# Nanobody variants against the USP8 dimerisation domain-containing protein from *Steinernema*

Target (possibly one domain of the full protein): MNSDVLIVLNPKVRFEQLVAKSTVNVQLHPSMPLMRLIDALCLMKRLYEEYFEARNLEYAYMYGMRILSVSKAVVSRQDYCSSMTHIIENKILSKEFYAQMEQIRDAINHTYAKEAELLSKNMQERREQLLSATVSPESEHA

Starting nanobody, the first parent: QVQLVESGGGLVQAEGSLRLSCLVSGDSFWSFSEGWYRQAPGKQREFVARISILGVPDYADSVRGRFTISKDNSKKTLYLQMGSLQPEDTAVYYCRLGYAYVYWGQGTQVTVSS

The predicted pose of the binder on its target:
């Protein structure tokens, strides 16, 4: 049984791997202009929305988590002005965005659980077919 | 492994005040949304308050102006200051951490007598 099949059979491990791909330890250089970080957030938000609309939920999740991570770094900057909170909240980290992220996480975990059940069922049926083939000669070509 | 322990619940008279605490233990590096929910007997669990990574609080309409959410990162503790309590606020209160994983506390009972 290869590693890809083992991961699909375990929805928790599969989701942990998605989280790991979505959380990048990005060292933001302290001298990087704050406006470049905000421009990057706006670009990531557009990509997030495109993936979300296309129902590519894994990529939407990945970009959504990157938006959260970069936003956390932005608000931690010493040159961050509290007046900028309004702009980021309205354009990037809206209540709609947080609600969508909750929906995306739940949908991915639901899909992973269903795919694990289907794969497990298909593997059991194939195992039973192979056992029938070793008992019945006419099935040995299956 | 993340654990959430609520405290501060109890019995209080109407118009009284309580302060709930939620101590977060374990690695919560990827927590981006922290909040409080409550569940009264026979009802669905409902949102009470949350605080964003921007430090912006959000409240359910039923508690706005009476409750205040805050956190102390150095103590890894989330707070809910509840004032002007009414019998309708009687519920089990849960703290929640979201993204990437969802963690719930065990709940703490708040009972408001008339």
């Amino acid at each position: 049984m290869n590693s890809d099949v083992l991961i699909v059979l375990n929805p928790k491990v599969r989701f942990e791997q998605l989280v790991a791909k979505s959380t990048v330890n990005v060292q933001l250089h302290p001298s990087m202009p704050l406006m470049r970080l905000i421009d990057a957030l706006c670009l990531m938000k557009r990509l997030y929305e495109e993936y979300f609309e296309a129902r590519n939920l894994e990529y939407a999740y990945m970009y959504g988590m990157r938006i959260l991570s970069v936003s956390k770094a932005v608000v931690s900057r010493q040159d961050y002005c509290s007046s900028m909170t309004h702009i980021i909240e309205n354009k990037i980290l809206s209540k709609e965005f947080y609600a969508q992220m909750e929906q995306i996480r739940d949908a991915i975990n639901h899909t992973y659980a269903k795919e694990a059940e289907l794969l497990s069922k298909n593997m059991q049926e194939r195992r039973e077919q192979l056992l029938s083939a070793t008992v019945s000669p006419e099935s040995e070509h299956a | 492994q993340v654990q959430l322990v609520e405290s501060g619940g109890g019995l209080v008279q109407a118009e009284g005040s309580l302060r709930l605490s939620c101590l977060v233990s374990g690695d919560s590096f990827w927590s981006f949304s922290e909040g409080w929910y409550r569940q009264a007997p026979g009802k669905q669990r409902e949102f009470v308050a949350r605080i964003s990574i921007l430090g912006v609080p959000d409240y359910a309409d039923s508690v706005r102006g009476r409750f205040t959410i805050s956190k102390d990162n150095s103590k890894k503790t989330l707070y809910l200051q509840m004032g002007s309590l009414q019998p309708e606020d009687t519920a089990v209160y849960y703290c929640r951490l979201g993204y990437a994983y969802v963690y719930w506390g065990q709940g703490t009972q708040v009972t408001v007598s008339s």

Every structure and every binding call on this page is computed; none is measured. Residues are numbered sequentially along each chain as shown, not by an antibody scheme.

## A100P

This variant replaces A100, in CDR3, with proline. Predicted binding is essentially unchanged, so the parent stays as it is. A100 sits against target V19. P100 keeps that contact, adds M65, and its backbone hydrogen-bonds to target Y61. Elsewhere, binder W30 loses its packing on target T23. The larger nonpolar residue suits this patch, but the loss at W30 may offset the gain.

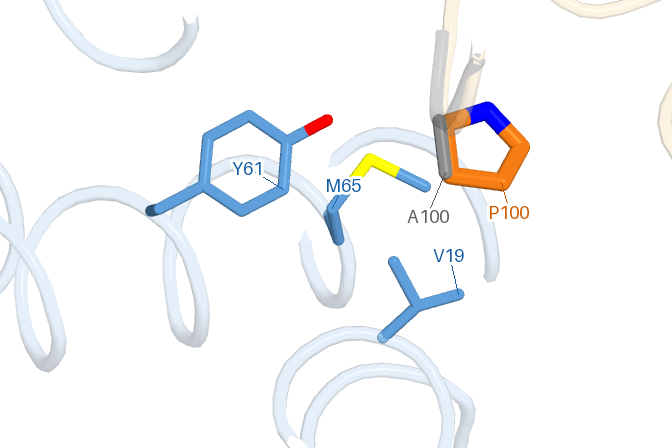
Close-up of A100P beside target V19, Y61 and M65, with the old side chain gray, the new one orange and the target's residues blue. In every panel, a dashed line is a polar contact in that particular model; only those that persist from model to model count as bonds in the text.

## W30E, F32S, E34M

Three CDR1 mutations come together here. Predicted binding is far weaker, and the parent is kept. In the parent, W30 packs on target T23, and F32 covers M65, L68, S69 and K72; E34 has no steady contact. The model cannot place the variant reliably, so its new contacts cannot be read. A likely factor is the loss of the F32 ring, since a small polar serine covers little of M65 and L68, but the three mutations are not separated.

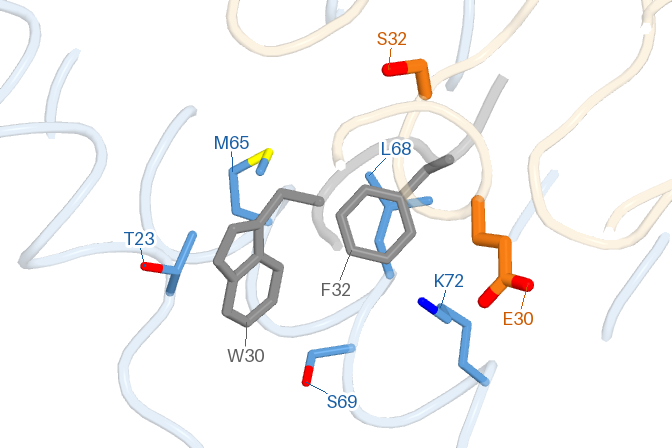
Close-up of W30E and F32S near target T23, M65, L68, S69 and K72.

## F32Y, I53F, Y99L

This variant changes one residue in each CDR. Predicted binding is improved, and all three mutations carry forward into the new parent. Y32 still packs on target M65, L68 and K72, and now hydrogen-bonds to S69. F53 gives up the contact I53 made with L68 but reaches V75, while staying on S71, K72 and L93. L99 remains against L68, M101 and E102, though it loses Y99's packing on Y98 and the side-chain hydrogen bond to that residue's backbone. The contacts do not show which mutation matters most.

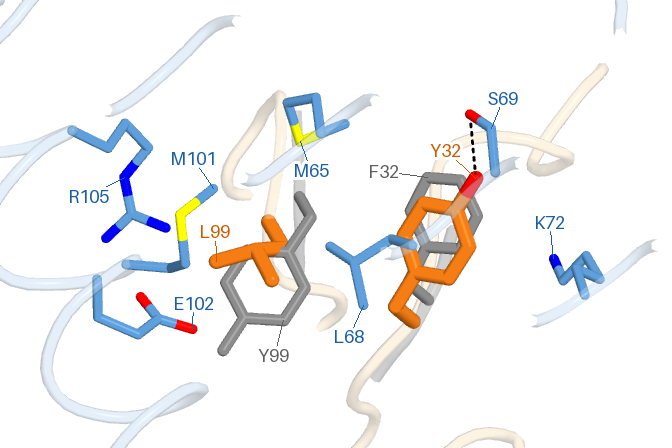
Close-up of F32Y and Y99L near target M65, L68, S69, K72, M101, E102 and R105.

## F53D, V56H, L99Y

Two CDR2 positions change here, and position 99 returns to tyrosine. The combination is predicted to be very harmful, and the parent stays. F53 had been packing on target S71, K72, V75 and L93, V56 on E89, and L99 on L68, M101 and E102. No trustworthy placement comes out of the model for the variant. A charged aspartate is a poor match for nonpolar V75 and L93, which may contribute, but the blame cannot be divided among the three.

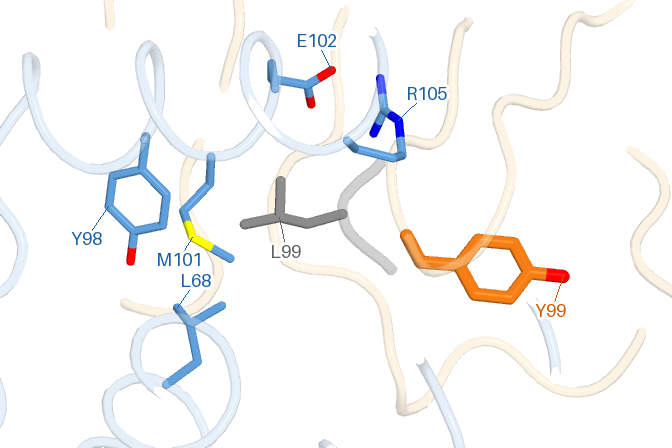
Close-up of L99Y near target L68, Y98, M101, E102 and R105.

## F29L, S31G, Y101I

Two CDR1 residues and one in CDR3 change. Predicted binding is strongly reduced, so none of these mutations is kept. F29 packs on target K72 and hydrogen-bonds to it through its backbone; L29 has only slight contacts with V19, T23 and M65. S31 was only grazing K72, and G31 has no steady contact. Y101 packs firmly on F15, E16 and V19, whereas I101 only brushes them. W30's backbone picks up a hydrogen bond to K72, but Y32 loses its packing there and L54 loses L93. The missing aromatic ring at 101 is a plausible part of the damage, though not an isolated one.

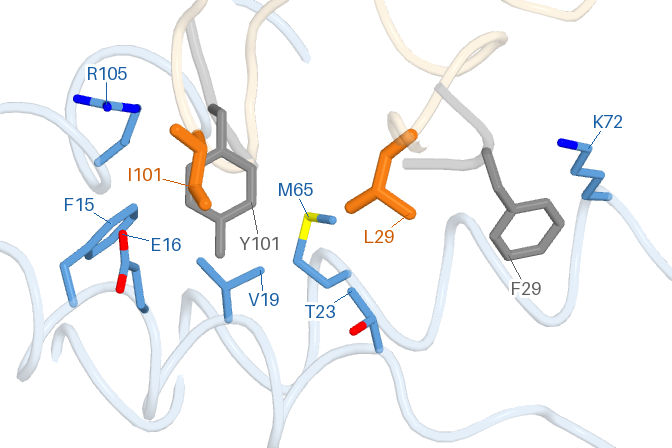
Close-up of F29L and Y101I near target F15, E16, V19, T23, M65, K72 and R105.

## F53W

A single CDR2 mutation swaps phenylalanine for the larger tryptophan. Predicted binding is weaker, and F53 stays. W53 itself packs on the same target residues as before: S71, K72, V75 and L93. The losses are next door, where Y32 no longer packs on K72 and L54 no longer packs on L93. The extra bulk probably disturbs these neighbours.

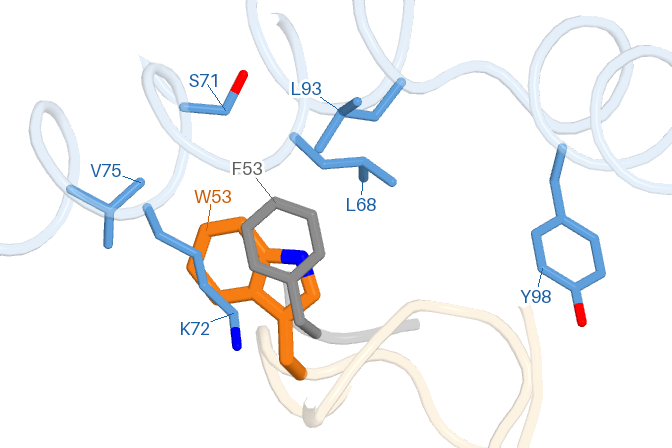
Close-up of F53W near target L68, S71, K72, V75, L93 and Y98.

## G98W

Here the small G98, in CDR3, becomes tryptophan. This is predicted to be very harmful, and the parent is unchanged. G98 makes only a light contact with target E102. W98 packs on M65, L68 and M101, yet neighbouring L99 loses its packing on M101 and E102. The likely reason is size: the new ring takes up space that L99 was using, so its added contacts come at a cost.

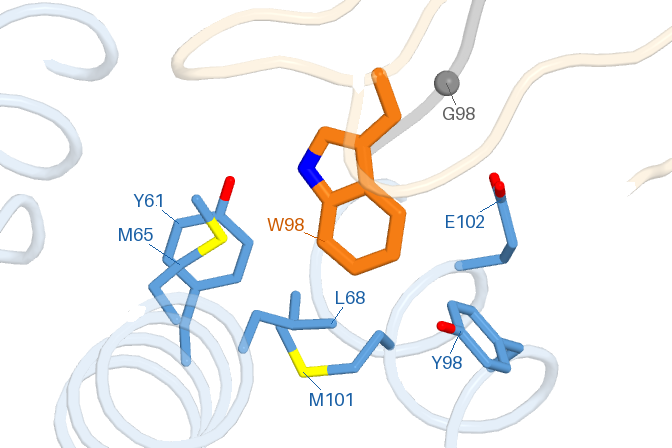
Close-up of G98W near target Y61, M65, L68, Y98, M101 and E102.

## Y32F, F53L, Y101H

One mutation falls in each CDR. Predicted binding is reduced, and the parent holds. F32 keeps target M65 and L68 but loses both the packing on K72 and the hydrogen bond to S69. L53 still packs on S71, K72 and L93, but not on V75. H101 packs on E16 and hydrogen-bonds to it, while giving up F15 and V19. Trading nonpolar contacts for a polar one at 101 may be unfavourable, but the effects are not separated.

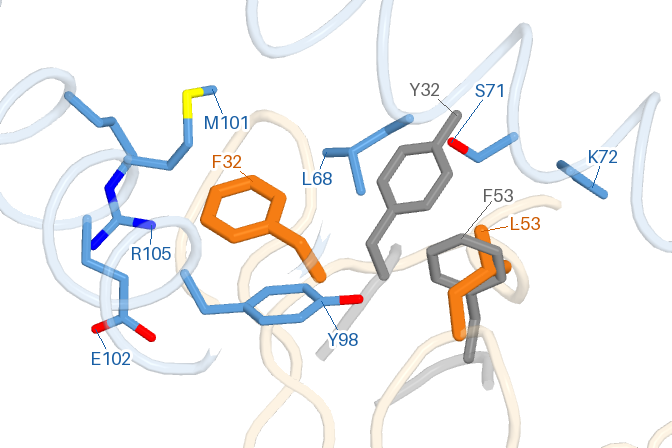
Close-up of Y32F and F53L near target L68, S71, K72, Y98, M101, E102 and R105.

## F29I, Y32L, L54S

Two CDR1 residues and one CDR2 residue change. Predicted binding drops sharply, so the parent remains. F29 had contacted target K72, Y32 had covered M65, L68 and K72 with a hydrogen bond to S69, and L54 had packed on I88, E89 and L93. The variant has no dependable modelled placement. Serine at 54 offers much less nonpolar surface to I88 and L93, a possible contributor among three.

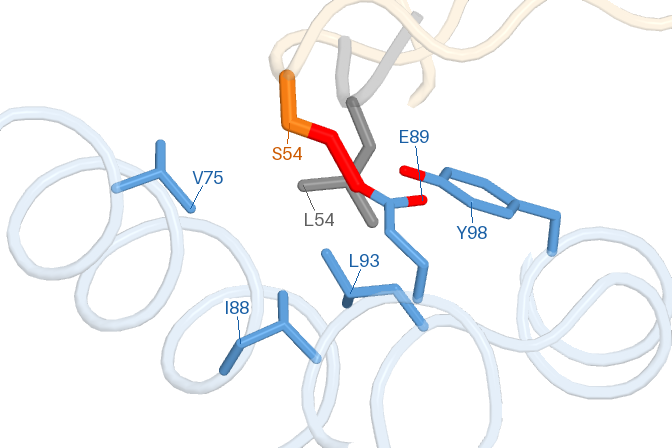
Close-up of L54S near target V75, I88, E89, L93 and Y98.

## F29S

This variant changes only F29, in CDR1, to serine. Predicted binding is improved, and S29 joins the parent. The ring's packing on target K72 disappears, but the backbone hydrogen bond to K72 remains. L54 gains packing on V75, while Y32 loses its hydrogen bond to S69. It seems the aromatic side chain at 29 is dispensable as long as the backbone contact survives; why the change helps is less clear from the contacts.

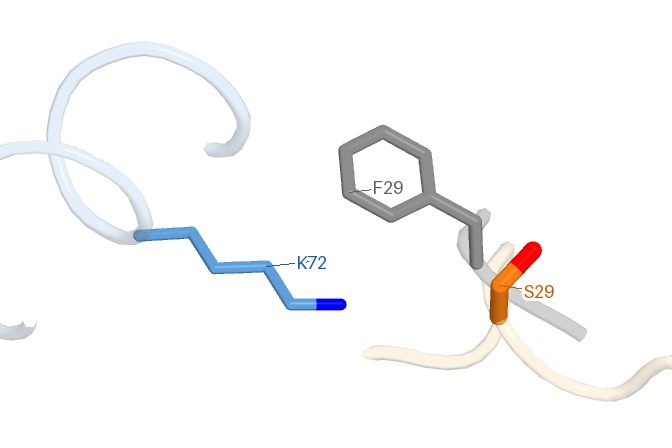
Close-up of F29S near target K72.

## F53I

Position 53, in CDR2, goes back to isoleucine, alone this time. Predicted binding is about the same, and F53 stays in the parent. I53 packs on target L68, S71, K72 and L93, one residue more than F53 now touches. Y32 gains S69, and L54 gains T85 and I88 but loses V75. V102 also drops its contact with R105. Both side chains are nonpolar and of moderate size, which may be why they are interchangeable here.

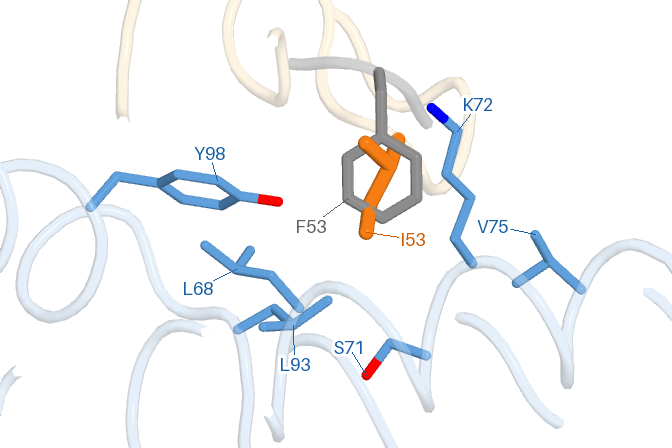
Close-up of F53I near target L68, S71, K72, V75, L93 and Y98.

## Y32W

Y32, in CDR1, becomes tryptophan. Predicted binding is weaker, and Y32 is retained. W32 still packs on target M65 and L68 but no longer on K72. F53 loses S71, while L99 gains a backbone hydrogen bond to R105. Aromaticity alone does not seem to be enough; the larger ring may fit less well beside K72.

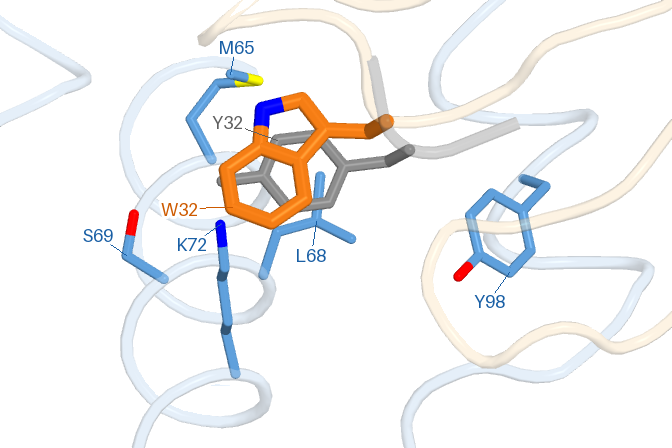
Close-up of Y32W near target M65, L68, S69, K72 and Y98.

## A100P on the current parent

The CDR3 proline is tried again, now alongside S29, Y32, F53 and L99. Predicted binding is improved, and P100 is carried forward. A100 had made only slight contacts here. P100 packs on target V19, Y61 and M65, and its backbone hydrogen-bonds to Y61. Around it, L99 gains Y61, Y37 hydrogen-bonds to E102, and R50 forms a salt bridge with E102. These gains come despite lost contacts from F53 to S71 and L54 to L93, and a lost salt bridge between D58 and K95. The same mutation made no real difference on the first parent, so its value appears to depend on its surroundings.

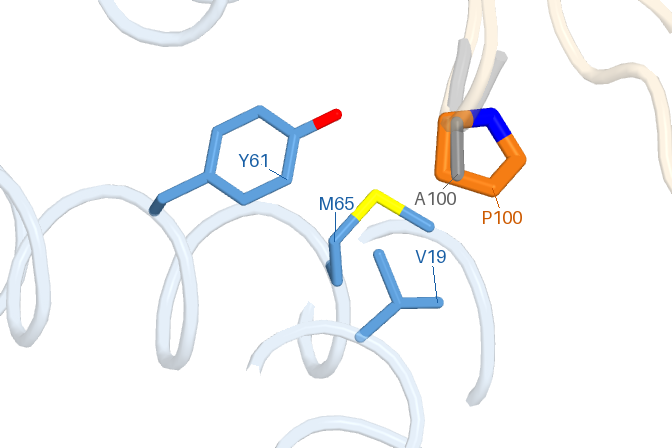
Close-up of A100P near target V19, Y61 and M65.

## Y32S, S33A, Y101V

Two CDR1 residues and one CDR3 residue change. The set is predicted to be very harmful, and the parent is kept. S32 touches only target L68, losing M65 and K72. A33 keeps the same faint contacts with Y98 and E102 as S33. V101 holds F15 but not E16 or V19. The links from Y37 and R50 to E102 also vanish, although F53 and L54 gain some packing. Smaller side chains at 32 and 101 leave less surface in contact, a likely joint cause.

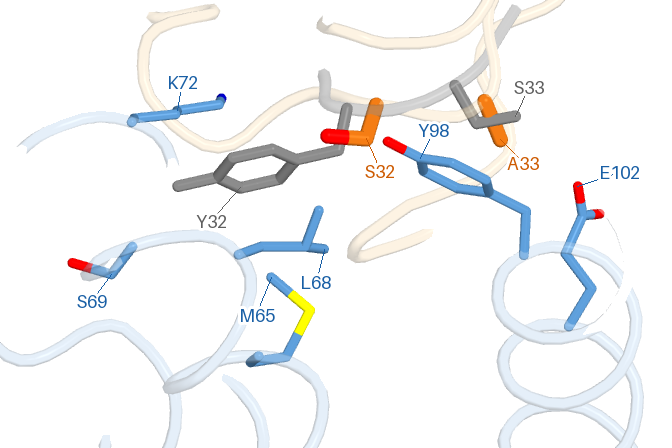
Close-up of Y32S and S33A near target M65, L68, S69, K72, Y98 and E102.

## Y32N

Asparagine replaces Y32 in this single mutation. Predicted binding is reduced, so the tyrosine stays. N32 hydrogen-bonds to target K72 and packs on L68, but M65 is no longer covered. F53 gains L68, while L99 loses Y61. A polar contact with K72 apparently does not make up for the lost aromatic surface.

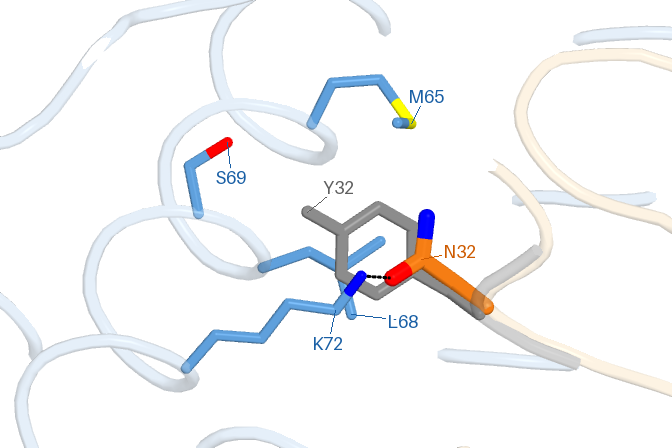
Close-up of Y32N near target M65, L68, S69 and K72.

## Y32L

The same CDR1 position now receives leucine. Predicted binding is again weaker, and the parent does not change. L32 packs on target M65 and L68 but misses K72. P100 gains a backbone hydrogen bond to R105, and L99 loses Y61. Leucine satisfies the nonpolar part of the site, but probably lacks the reach and aromatic face that tyrosine offers K72.

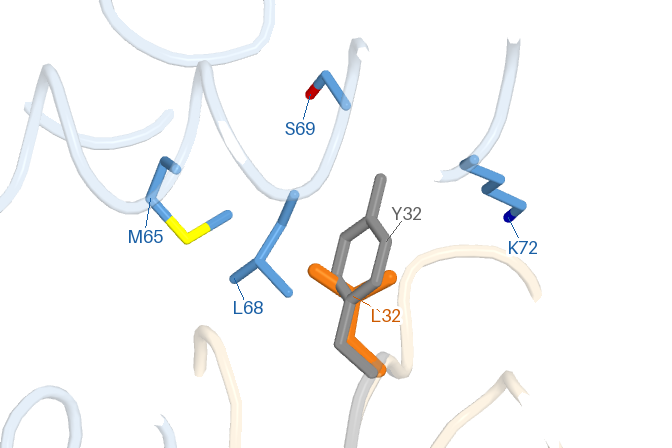
Close-up of Y32L near target M65, L68, S69 and K72.

## R50K, F53L, P100G

Two CDR2 mutations join one in CDR3. Predicted binding is far weaker, and all three are left out. K50 barely meets target Y98, losing R50's packing on Y98 and A99 and its salt bridge with E102. L53 packs on L68, S71 and K72 and gains a backbone hydrogen bond to Y98. G100 loses P100's firm packing and its hydrogen bond to Y61. Glycine has no side chain to cover V19 and M65, a probable contributor, but the shares of the three cannot be told apart.

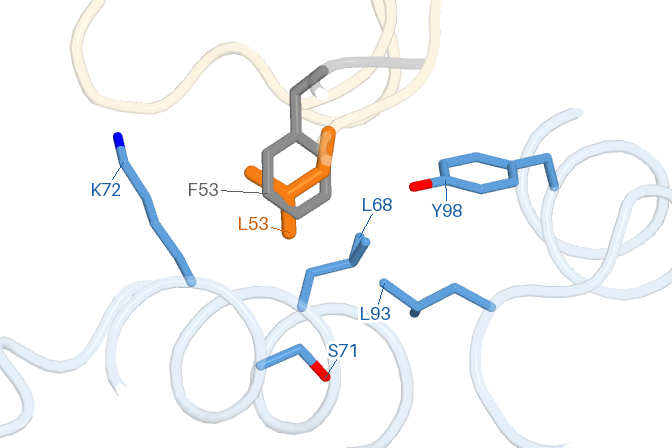
Close-up of F53L near target L68, S71, K72, L93 and Y98.

## Y32S, G55D, V56S

One CDR1 and two CDR2 residues change. Predicted binding is strongly reduced, and the parent stands. S32 packs on target L68 and hydrogen-bonds to K72, but loses M65. Neither G55 nor D55 has a steady contact, and S56 exchanges V56's packing on E89 for a hydrogen bond. Y37 and R50 both lose their links to E102. Serine's small size at 32 is again a likely factor, with the other two mutations unresolved.

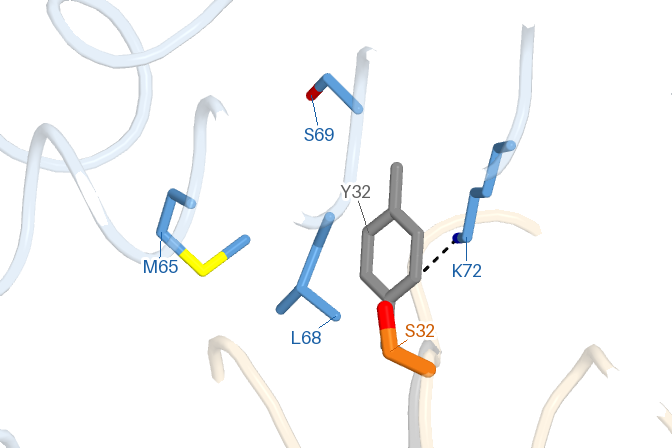
Close-up of Y32S near target M65, L68, S69 and K72.

## The best design

The best design is the parent that emerges from the second A100P variant. It carries F29S, F32Y, I53F, Y99L and A100P, and its predicted binding is far stronger than that of the starting nanobody.

Final sequence: QVQLVESGGGLVQAEGSLRLSCLVSGDSSWSYSEGWYRQAPGKQREFVARISFLGVPDYADSVRGRFTISKDNSKKTLYLQMGSLQPEDTAVYYCRLGLPYVYWGQGTQVTVSS

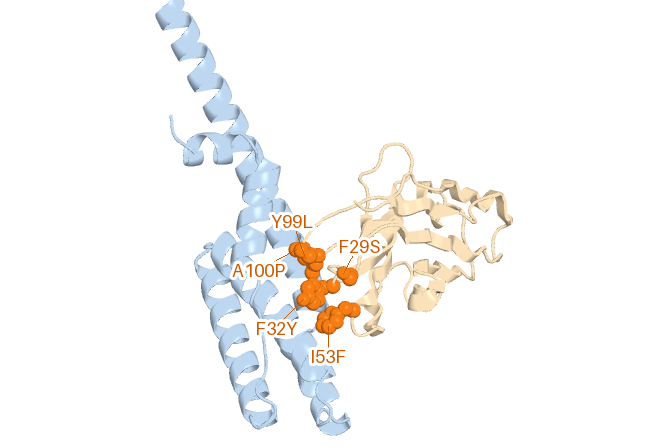
The whole final complex, with the target pale blue, the binder pale orange and the side chains that differ from the start shown as orange spheres.

## What this target wants from a binder

The predictions favor a binder that covers a mostly helical, nonpolar surface and makes charged contacts at its edges.

Position 32 is the best tested. Tyrosine is favored, covering target M65, L68 and K72 together. Tryptophan, asparagine and leucine are each predicted to be weaker on their own, and each loses either M65 or K72. Serine appears only in harmful combinations.

At 100, proline is favored against V19, Y61 and M65, though its benefit shows only on the later parent. At 101, tyrosine fits F15, E16 and V19; isoleucine, histidine and valine all appear in weaker designs, but never alone. Leucine at 99 looks preferable to tyrosine, again only from combined mutations.

Position 53 accepts phenylalanine or isoleucine about equally, while tryptophan is too disruptive. Position 29 does better with serine than with phenylalanine, provided the backbone still reaches K72. Position 98 should stay small, as tryptophan there is predicted to be very harmful.

For charge, R50 and R96 pair with target E102, and keeping both arginines is sensible, although R96 is never varied and R50 changes only within a group. L54 and V56 supply nonpolar cover near V75 and E89, with similarly limited evidence.

What to avoid is bulk that crowds neighbouring residues, and small or polar replacements where an aromatic ring covers M65 and L68. A new contact is not enough if the residues around it lose theirs.